# Fitting an antibody to a DinI family protein

A tryptophan on a helix is the landmark of this site on our target, a DinI family protein. Around it lie hydrophobic side chains from helices and strands, with acidic residues in a nearby loop.

Target sequence: MRIEIMLVKNQKTSQSVVDAFREEVDKRVIALFPNAVVQVRQGSYNKIEMPGVEVDEDRRRLNDLLQNVWADDSWLH

Starting antibody Fv: VH: EVQLVQSGAEVKKPGSSVKVSCKASGYTFTGYIIHWVRQAPGQGLEWIGEIDPKTGLTKYNQKFKDRATLTVDKSTSTAYMELSSLRSEDTAVYYCARQKFFTVYGGMDVWGQGTLVTVSS VL: DIQMTQSPSSVSASVGDRVTITCKASQSVSSYLAWYQQKPGKSPKLLIYKGNTRASGVPSRFSDSGSGTDFTLTISSLQPEDFATYFCQQYDYSPLTFGGGTKVEIK

Predicted complex (target, then binder):
Amino acid sequence: MRIEIMLVKNQKTSQSVVDAFREEVDKRVIALFPNAVVQVRQGSYNKIEMPGVEVDEDRRRLNDLLQNVWADDSWLH
Amino acid sequence: EVQLVQSGAEVKKPGSSVKVSCKASGYTFTGYIIHWVRQAPGQGLEWIGEIDPKTGLTKYNQKFKDRATLTVDKSTSTAYMELSSLRSEDTAVYYCARQKFFTVYGGMDVWGQGTLVTVSS
Amino acid sequence: DIQMTQSPSSVSASVGDRVTITCKASQSVSSYLAWYQQKPGKSPKLLIYKGNTRASGVPSRFSDSGSGTDFTLTISSLQPEDFATYFCQQYDYSPLTFGGGTKVEIK
Repeated sequence: MRIEIMLVKNQKTSQSVVDAFREEVDKRVIALFPNAVVQVRQGSYNKIEMPGVEVDEDRRRLNDLLQNVWADDSWLH
Repeated sequence: EVQLVQSGAEVKKPGSSVKVSCKASGYTFTGYIIHWVRQAPGQGLEWIGEIDPKTGLTKYNQKFKDRATLTVDKSTSTAYMELSSLRSEDTAVYYCARQKFFTVYGGMDVWGQGTLVTVSS
Repeated sequence: DIQMTQSPSSVSASVGDRVTITCKASQSVSSYLAWYQQKPGKSPKLLIYKGNTRASGVPSRFSDSGSGTDFTLTISSLQPEDFATYFCQQYDYSPLTFGGGTKVEIK
């Protein structure tokens, strides 16, 4: 199971922010899917790909998790 | 309950500006992109642009880039769209709508009620 | 800009009919397509996104098929509350663009 996240590259999204986001996502994703691999990179637009996640409910749970991490400000410091 | 509540209808003269507000409630405002979409009478939907309330970053449809300004006030969970140099063809219902920051698993899932802007002399 | 072409522009149908609406993109949008329902005087309501994912509370009679450039919304058994205008929308590329709409009306 692989979760590939692209965050738009801008002045407010430094590599340290990307690393903190990945760490928080890793922590929460491993709690649900112990064998998952999370990759976060910067690029031209915000995107998620979930290769090998074939169950719609799992995709929804992962999307909700990622949305909740992004909305939460606690990891930004 | 998740809601987007927009400001009331406006009647404007050509050449003036309008600023429409969109107050969000029932969810974490900074977690969702706010889009602005308009619909002229009897016509389809036209995307004006979007703003990320967390960062303030905007994207505009090139058609509106010189006249539209999207802003947010995080303290009041309110988004604003200002359209300047109004013409009669700007007469439309203007909608705000939210979309999850990670758009791959979401469309515009909550819409405001719409704000009619009428431009006439 | 990606042009979204819907057909038909309108359809007359009866309760219980199967209704299909097509949407064609001028270039591939992968699966980043949404469908909206709009009733007169109301704002649009999200039905389907990411190809064939129904939004919360949307009945199973609504489905979508396709990817890339060609998409079809199907209403398997039309109900009285389904008489409305339907829009497709791509969200793969900026600017976001909508189809021209398909009005489903009482026969």

All structures and binding effects here come from computation, and none has been measured. Numbering runs sequentially along each chain. Antibody residues are marked VH or VL, and unmarked residues belong to the target. Each mutant is compared with the parent sequence, meaning the best design so far.

## Mutant 1

Q: What happens when VH F101L replaces an aromatic ring in CDR-H3 with leucine?

A: Predicted affinity falls, and the parent sequence stays. VH Phe101 rests against Asn46 and Trp70 and makes a backbone hydrogen bond to Gln67. The leucine mutant cannot be placed reliably on the target, perhaps because a smaller, branched side chain covers this surface less well.

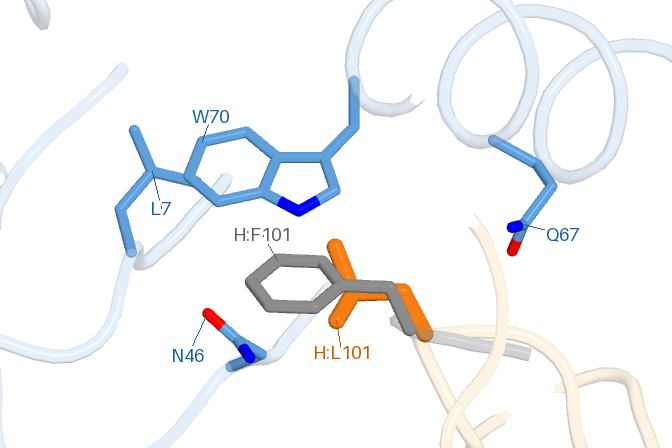
VH F101L is shown with the old side chain in gray, the new one in orange, and target Leu7, Asn46, Gln67 and Trp70 in blue. These views use one predicted model apiece and draw its polar contacts as dashes; only those that persist from model to model count as bonds in the text.

## Mutant 2

Q: Does removing a methyl group from CDR-H1 with VH T28S matter?

A: The mutant comes out ahead in the prediction and becomes the parent sequence. Threonine simply lies against Ala71, whereas serine also hydrogen-bonds to its backbone. Elsewhere, VH Thr30 gains a hydrogen bond to Asp73, VH Phe101 reaches Leu7, and the VH Phe102 backbone bonds to Gln67, although VH Tyr105 leaves Met50. The smaller residue may let the loop settle against the helix end.

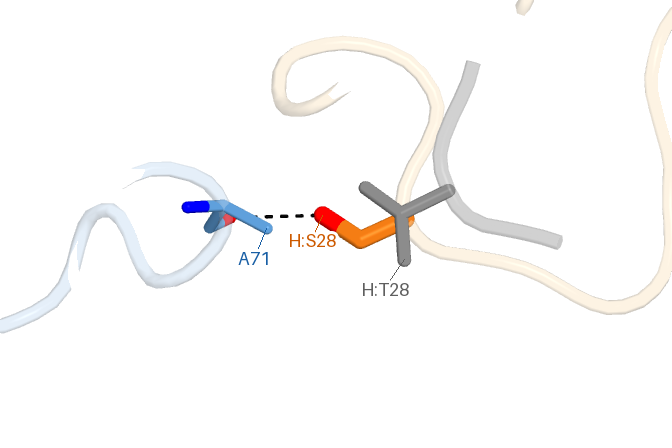
VH T28S is shown beside target Ala71.

## Mutant 3

Q: How does a more hydrophobic CDR-H2 fare, with VH T55L?

A: Predicted affinity holds about level, so the change is not kept. Threonine only grazes Lys12 and Thr13, while leucine reaches Trp70, and VH Tyr105 meets Ile48. However, VH Phe102 loses its Trp70 contact and its bond to Gln67, which may cancel the gains.

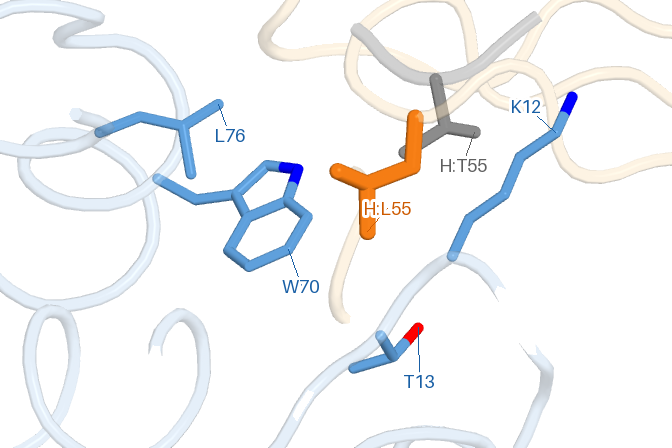
VH T55L is shown with target Lys12, Thr13, Trp70 and Leu76.

## Mutant 4

Q: What if VH L57G removes a CDR-H2 side chain altogether?

A: This is predicted to be tolerated, without displacing the parent sequence. Leucine leans on Asn10 and Lys12, and glycine scarcely reaches Lys12. VH Phe102 again gives up Trp70 and its Gln67 bond, suggesting that these contacts are dispensable.

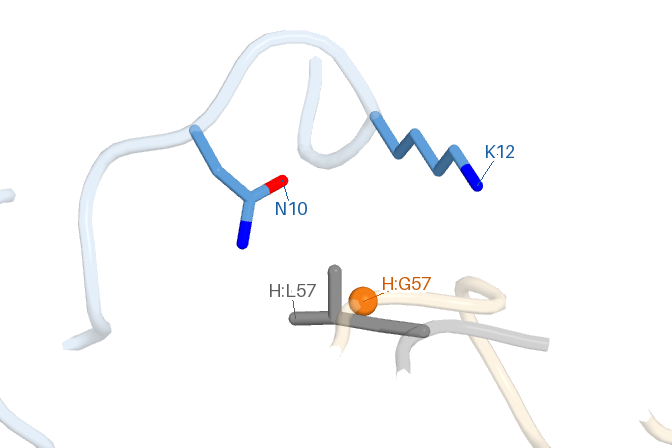
VH L57G is shown near target Asn10 and Lys12.

## Mutant 5

Q: What do you expect from VH F101P+V104L, both in CDR-H3?

A: Predicted affinity falls sharply, and neither change is kept. In the parent sequence, VH Phe101 contacts Leu7, Asn46 and Trp70, while VH Val104 skims Ile48 and Asn63. The mutant yields no trustworthy complex. Proline removes the aromatic ring and constrains the backbone, a plausible cause, though the pair's effects cannot be separated.

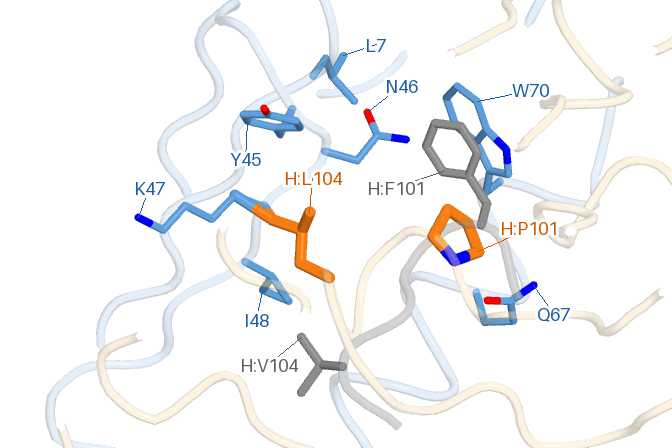
VH F101P+V104L is shown with target residues including Leu7, Asn46, Ile48 and Trp70.

## Mutant 6

Q: How does proline do one position earlier, in VH K100P?

A: It comes out behind in the prediction, so lysine stays. VH Lys100 forms a salt bridge with Asp64 and lies along Gln67. With proline, the binding arrangement is uncertain, possibly reflecting the lost side chain or a distorted loop.

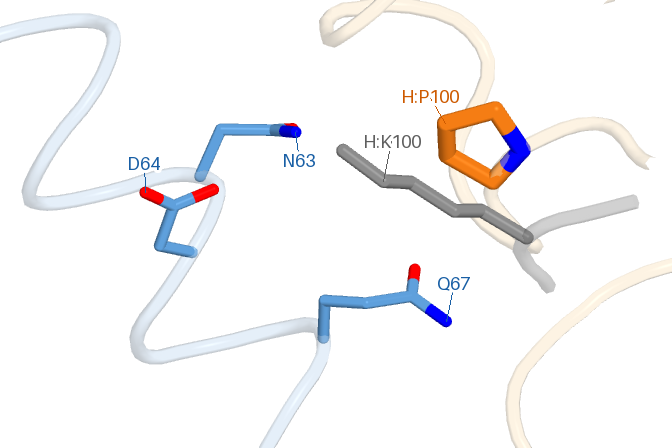
VH K100P is shown with target Asn63, Asp64 and Gln67.

## Mutant 7

Q: What follows from VH T30S in CDR-H1?

A: The prediction is essentially unchanged, and the parent sequence stands. Either hydroxyl can hydrogen-bond to Asp73, which probably explains the tie. The VH Thr55 backbone gains a bond to Lys12, while VH Phe101 loses touch with Leu7.

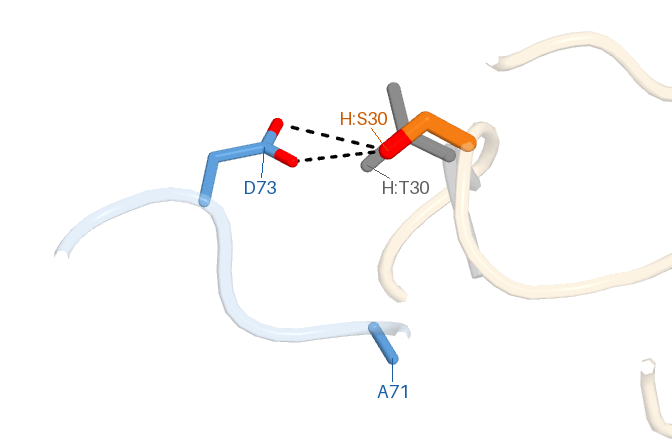
VH T30S is shown beside target Ala71 and Asp73.

## Mutant 8

Q: What happens when VH T30S+T55L+V104D+Y105L alters all three VH binding loops?

A: Predicted affinity rises, and all four changes carry forward. VH Ser30 keeps the Asp73 bond, and VH Leu55 nestles against Lys12, Thr13 and Trp70. VH Asp104 hydrogen-bonds to the Ile48 backbone, which valine's side chain cannot do. VH Leu105 retains tyrosine's contact with Asn63 but drops Arg59.

The gain comes despite VH Lys100 losing its salt bridge and VH Phe102 losing Trp70 and its Gln67 bond. The first two changes are neutral alone, which points to the CDR-H3 pair or a combined effect.

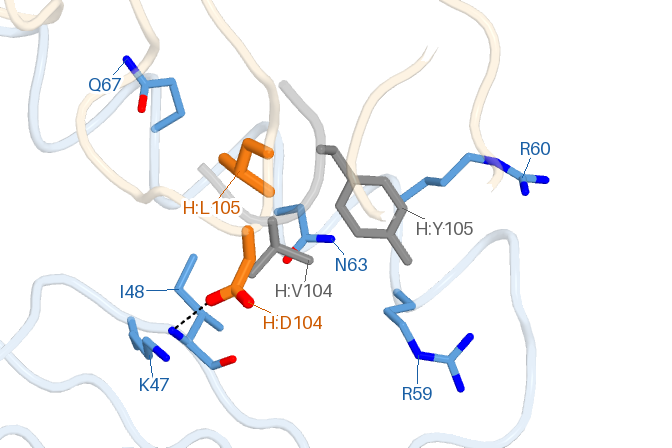
VH V104D+Y105L is shown with target residues including Ile48, Arg59 and Asn63.

## Mutant 9

Q: What does proline do within CDR-H3 as VH T103P?

A: It is predicted to be advantageous and joins the parent sequence. Threonine shares a backbone-to-backbone hydrogen bond with Asn46. Proline instead presses against that residue, and VH Phe102 loses contact with Leu66. The contacts alone do not explain the gain, but proline may hold the loop in a suitable shape.

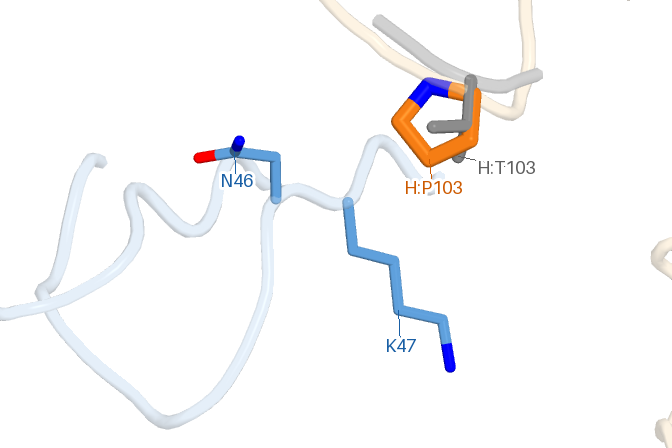
VH T103P is shown beside target Asn46 and Lys47.

## Mutant 10

Q: How does a larger aromatic residue perform, in VH F101W?

A: The mutant lands far behind in the prediction, and phenylalanine stays. Tryptophan keeps the same contacts with Leu7, Asn46 and Trp70 and the backbone bond to Gln67, so these offer no explanation. Since leucine also fares worse, the position may need phenylalanine's particular size and shape.

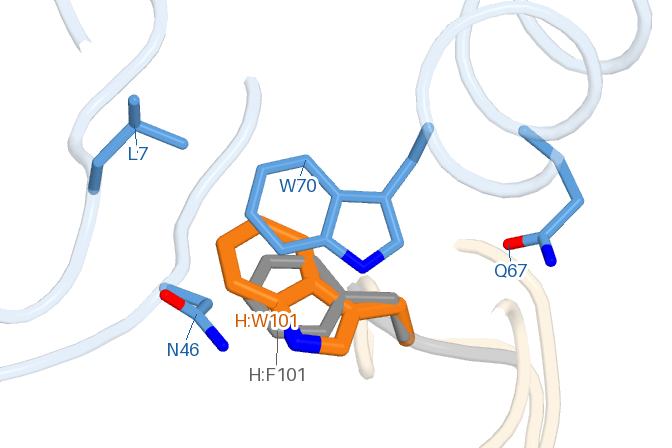
VH F101W is shown among target Leu7, Asn46, Gln67 and Trp70.

## Mutant 11

Q: What if VH S28R+L57G adds a charge to CDR-H1 and trims CDR-H2?

A: The pair comes out ahead in the prediction and is adopted. VH Arg28 trades serine's hydrogen bond to Ala71 for close contact with it and a salt bridge to Asp72. VH Gly57 largely releases Asn10 and Lys12. Meanwhile, VH Lys54 bonds to the Asp72 backbone, and VH Leu55 gains contact with Thr13 and Val17 while losing a backbone bond to Lys12.

Because VH L57G is neutral in an earlier parent sequence, arginine's match to the acidic loop is the likelier cause, though it is untested alone.

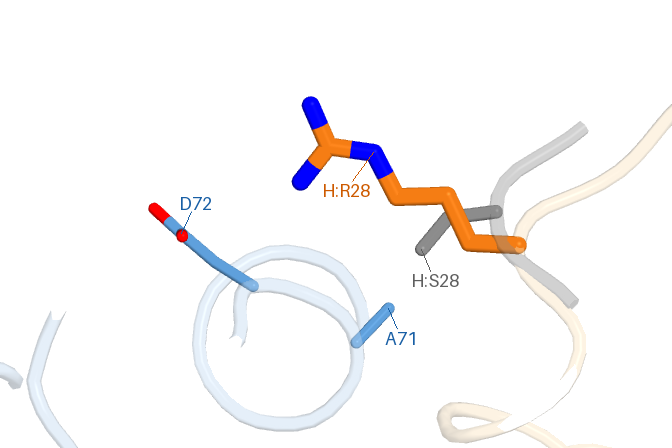
VH S28R is shown beside target Ala71 and Asp72.

## Mutant 12

Q: What comes of redistributing charge with VH S30K+K54N+L55D+F102D?

A: The set is predicted to be severely damaging and is dropped. No dependable complex emerges, so consider what is replaced. VH Ser30 bonds to Asp73, and VH Lys54 pairs with that same acid while lying against Trp70, Trp75 and Leu76. VH Leu55 touches Val17 and Trp70, and VH Phe102 sits among Ile5, Leu7, Phe21, Ile48 and Leu66. Aspartate is probably costly in such hydrophobic surroundings, but no single change can be blamed.

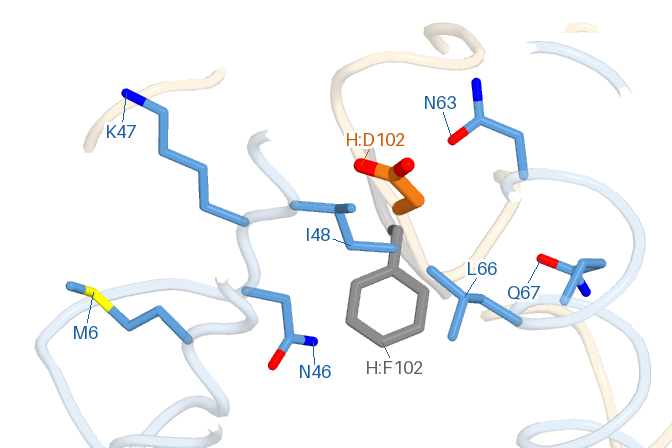
VH F102D is shown with target residues including Asn46, Ile48 and Leu66.

## Mutant 13

Q: Where does VH K54R+L55S+D104T+L105Y leave us?

A: Predicted affinity falls steeply, leaving the parent sequence in place. VH Arg54 keeps the Asp73 salt bridge but loses Asp72, Trp75 and Leu76. VH Ser55 gives up Val17 and Trp70, and VH Thr104 lacks the Ile48 bond. VH Tyr105 leaves Ile48, reaching Asp56, Arg59 and Arg60.

Elsewhere, CDR-H3 gains polar links to Asn63, Asp64 and Gln67 but sheds contacts with Asn46 and Lys47. The new bonds apparently cannot offset the losses.

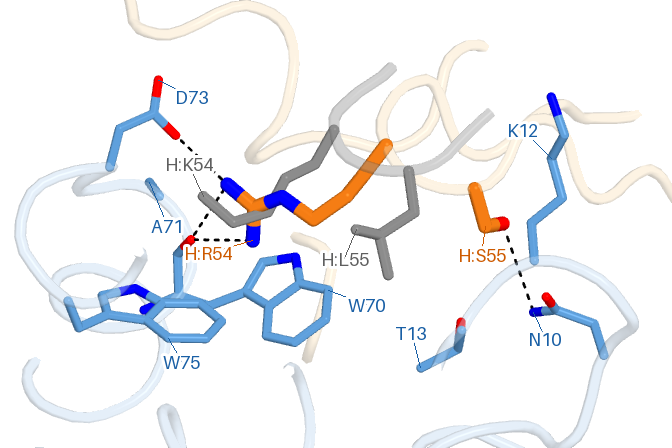
VH K54R+L55S is shown with target residues including Lys12, Trp70, Asp73 and Trp75.

## Mutant 14

Q: And what about the overlapping set VH K54R+L55S+G57L+D104T?

A: It too finishes far behind in the prediction and is set aside. VH Arg54 again lacks lysine's wider contacts, VH Ser55 touches only Lys12, VH Leu57 just brushes Asn10, and VH Thr104 loses the Ile48 bond. VH Phe102 regains Trp70, but VH Phe101 loses Leu7. With VH Leu105 intact this time, suspicion falls on the three shared changes as a group.

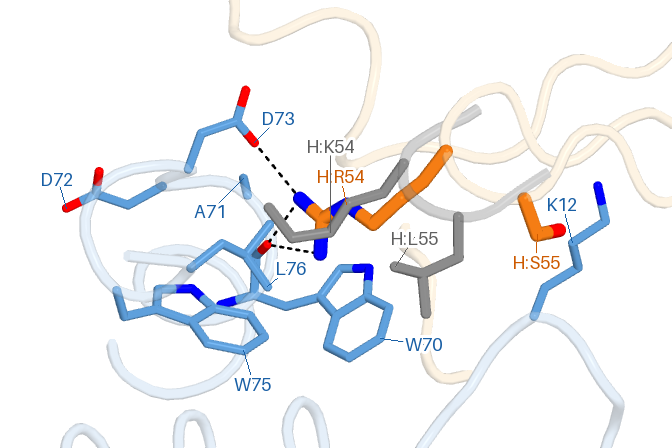
VH K54R+L55S is shown with target residues including Lys12, Trp70, Asp72, Asp73 and Leu76.

## Mutant 15

Q: How does CDR-H3 respond to VH K100L+F101L+P103I+L105Y?

A: Predicted affinity falls, and the parent sequence is retained. VH Leu100 still touches Gln67, VH Ile103 restores the backbone bond to Asn46, and VH Tyr105 exchanges Gln67 for Met50. VH Leu101 loses Leu7 and the backbone bonds to Asn46 and Gln67. New links from VH Lys74 to Asp73 and VL Asp92 to Tyr45 do not rescue it. The result fits the earlier preferences for VH Phe101 and VH Pro103, without isolating either.

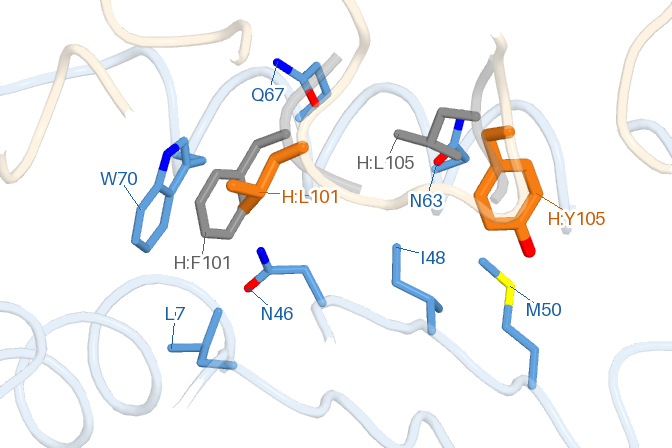
VH F101L+L105Y is shown with target residues including Leu7, Ile48, Met50 and Trp70.

## What the target wants

The best design is mutant 11, which comes out far ahead of the start in the prediction and has a confidently modelled interface. It carries VH T28R+T30S+T55L+L57G+T103P+V104D+Y105L, with VL unchanged.

Final sequence: VH: EVQLVQSGAEVKKPGSSVKVSCKASGYRFSGYIIHWVRQAPGQGLEWIGEIDPKLGGTKYNQKFKDRATLTVDKSTSTAYMELSSLRSEDTAVYYCARQKFFPDLGGMDVWGQGTLVTVSS VL: DIQMTQSPSSVSASVGDRVTITCKASQSVSSYLAWYQQKPGKSPKLLIYKGNTRASGVPSRFSDSGSGTDFTLTISSLQPEDFATYFCQQYDYSPLTFGGGTKVEIK

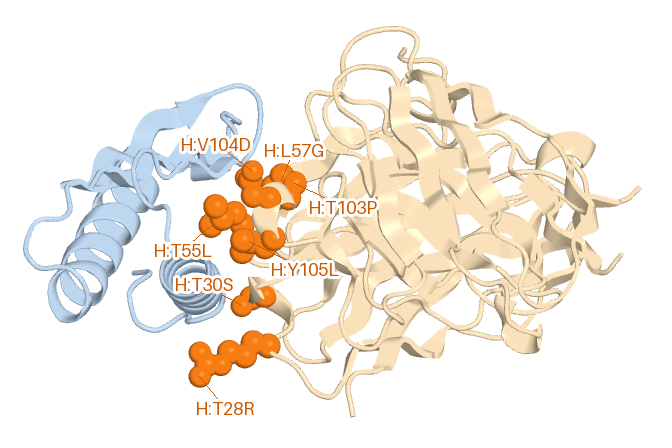
The whole final complex is shown with the target in pale blue, the binder in pale orange, and side chains that differ from the start as orange spheres.

The predictions favor an aromatic centre, with VH Phe101 against Leu7 and Trp70 and VH Phe102 in the hydrophobic patch between strands and helices. Beside them, they favor VH Pro103 against Asn46. VH Asp104, bonding to the Ile48 backbone, and VH Leu105, beside Asn63, are supported only as part of a combination.

At the acidic Asp72 and Asp73 loop, the favored design offers positive charges from VH Arg28 and VH Lys54 and a small hydroxyl residue at VH position 30. VH Leu55 adds hydrophobic contact with Val17 and Trp70, while VH position 57 appears to need no side chain.

The predictions argue against leucine or tryptophan at VH position 101, proline at VH position 100, and the tested combinations that replace either CDR-H3 phenylalanine or both VH Lys54 and VH Leu55. They also favor judging each position separately, since proline helps at one point in CDR-H3 and hurts just three residues away.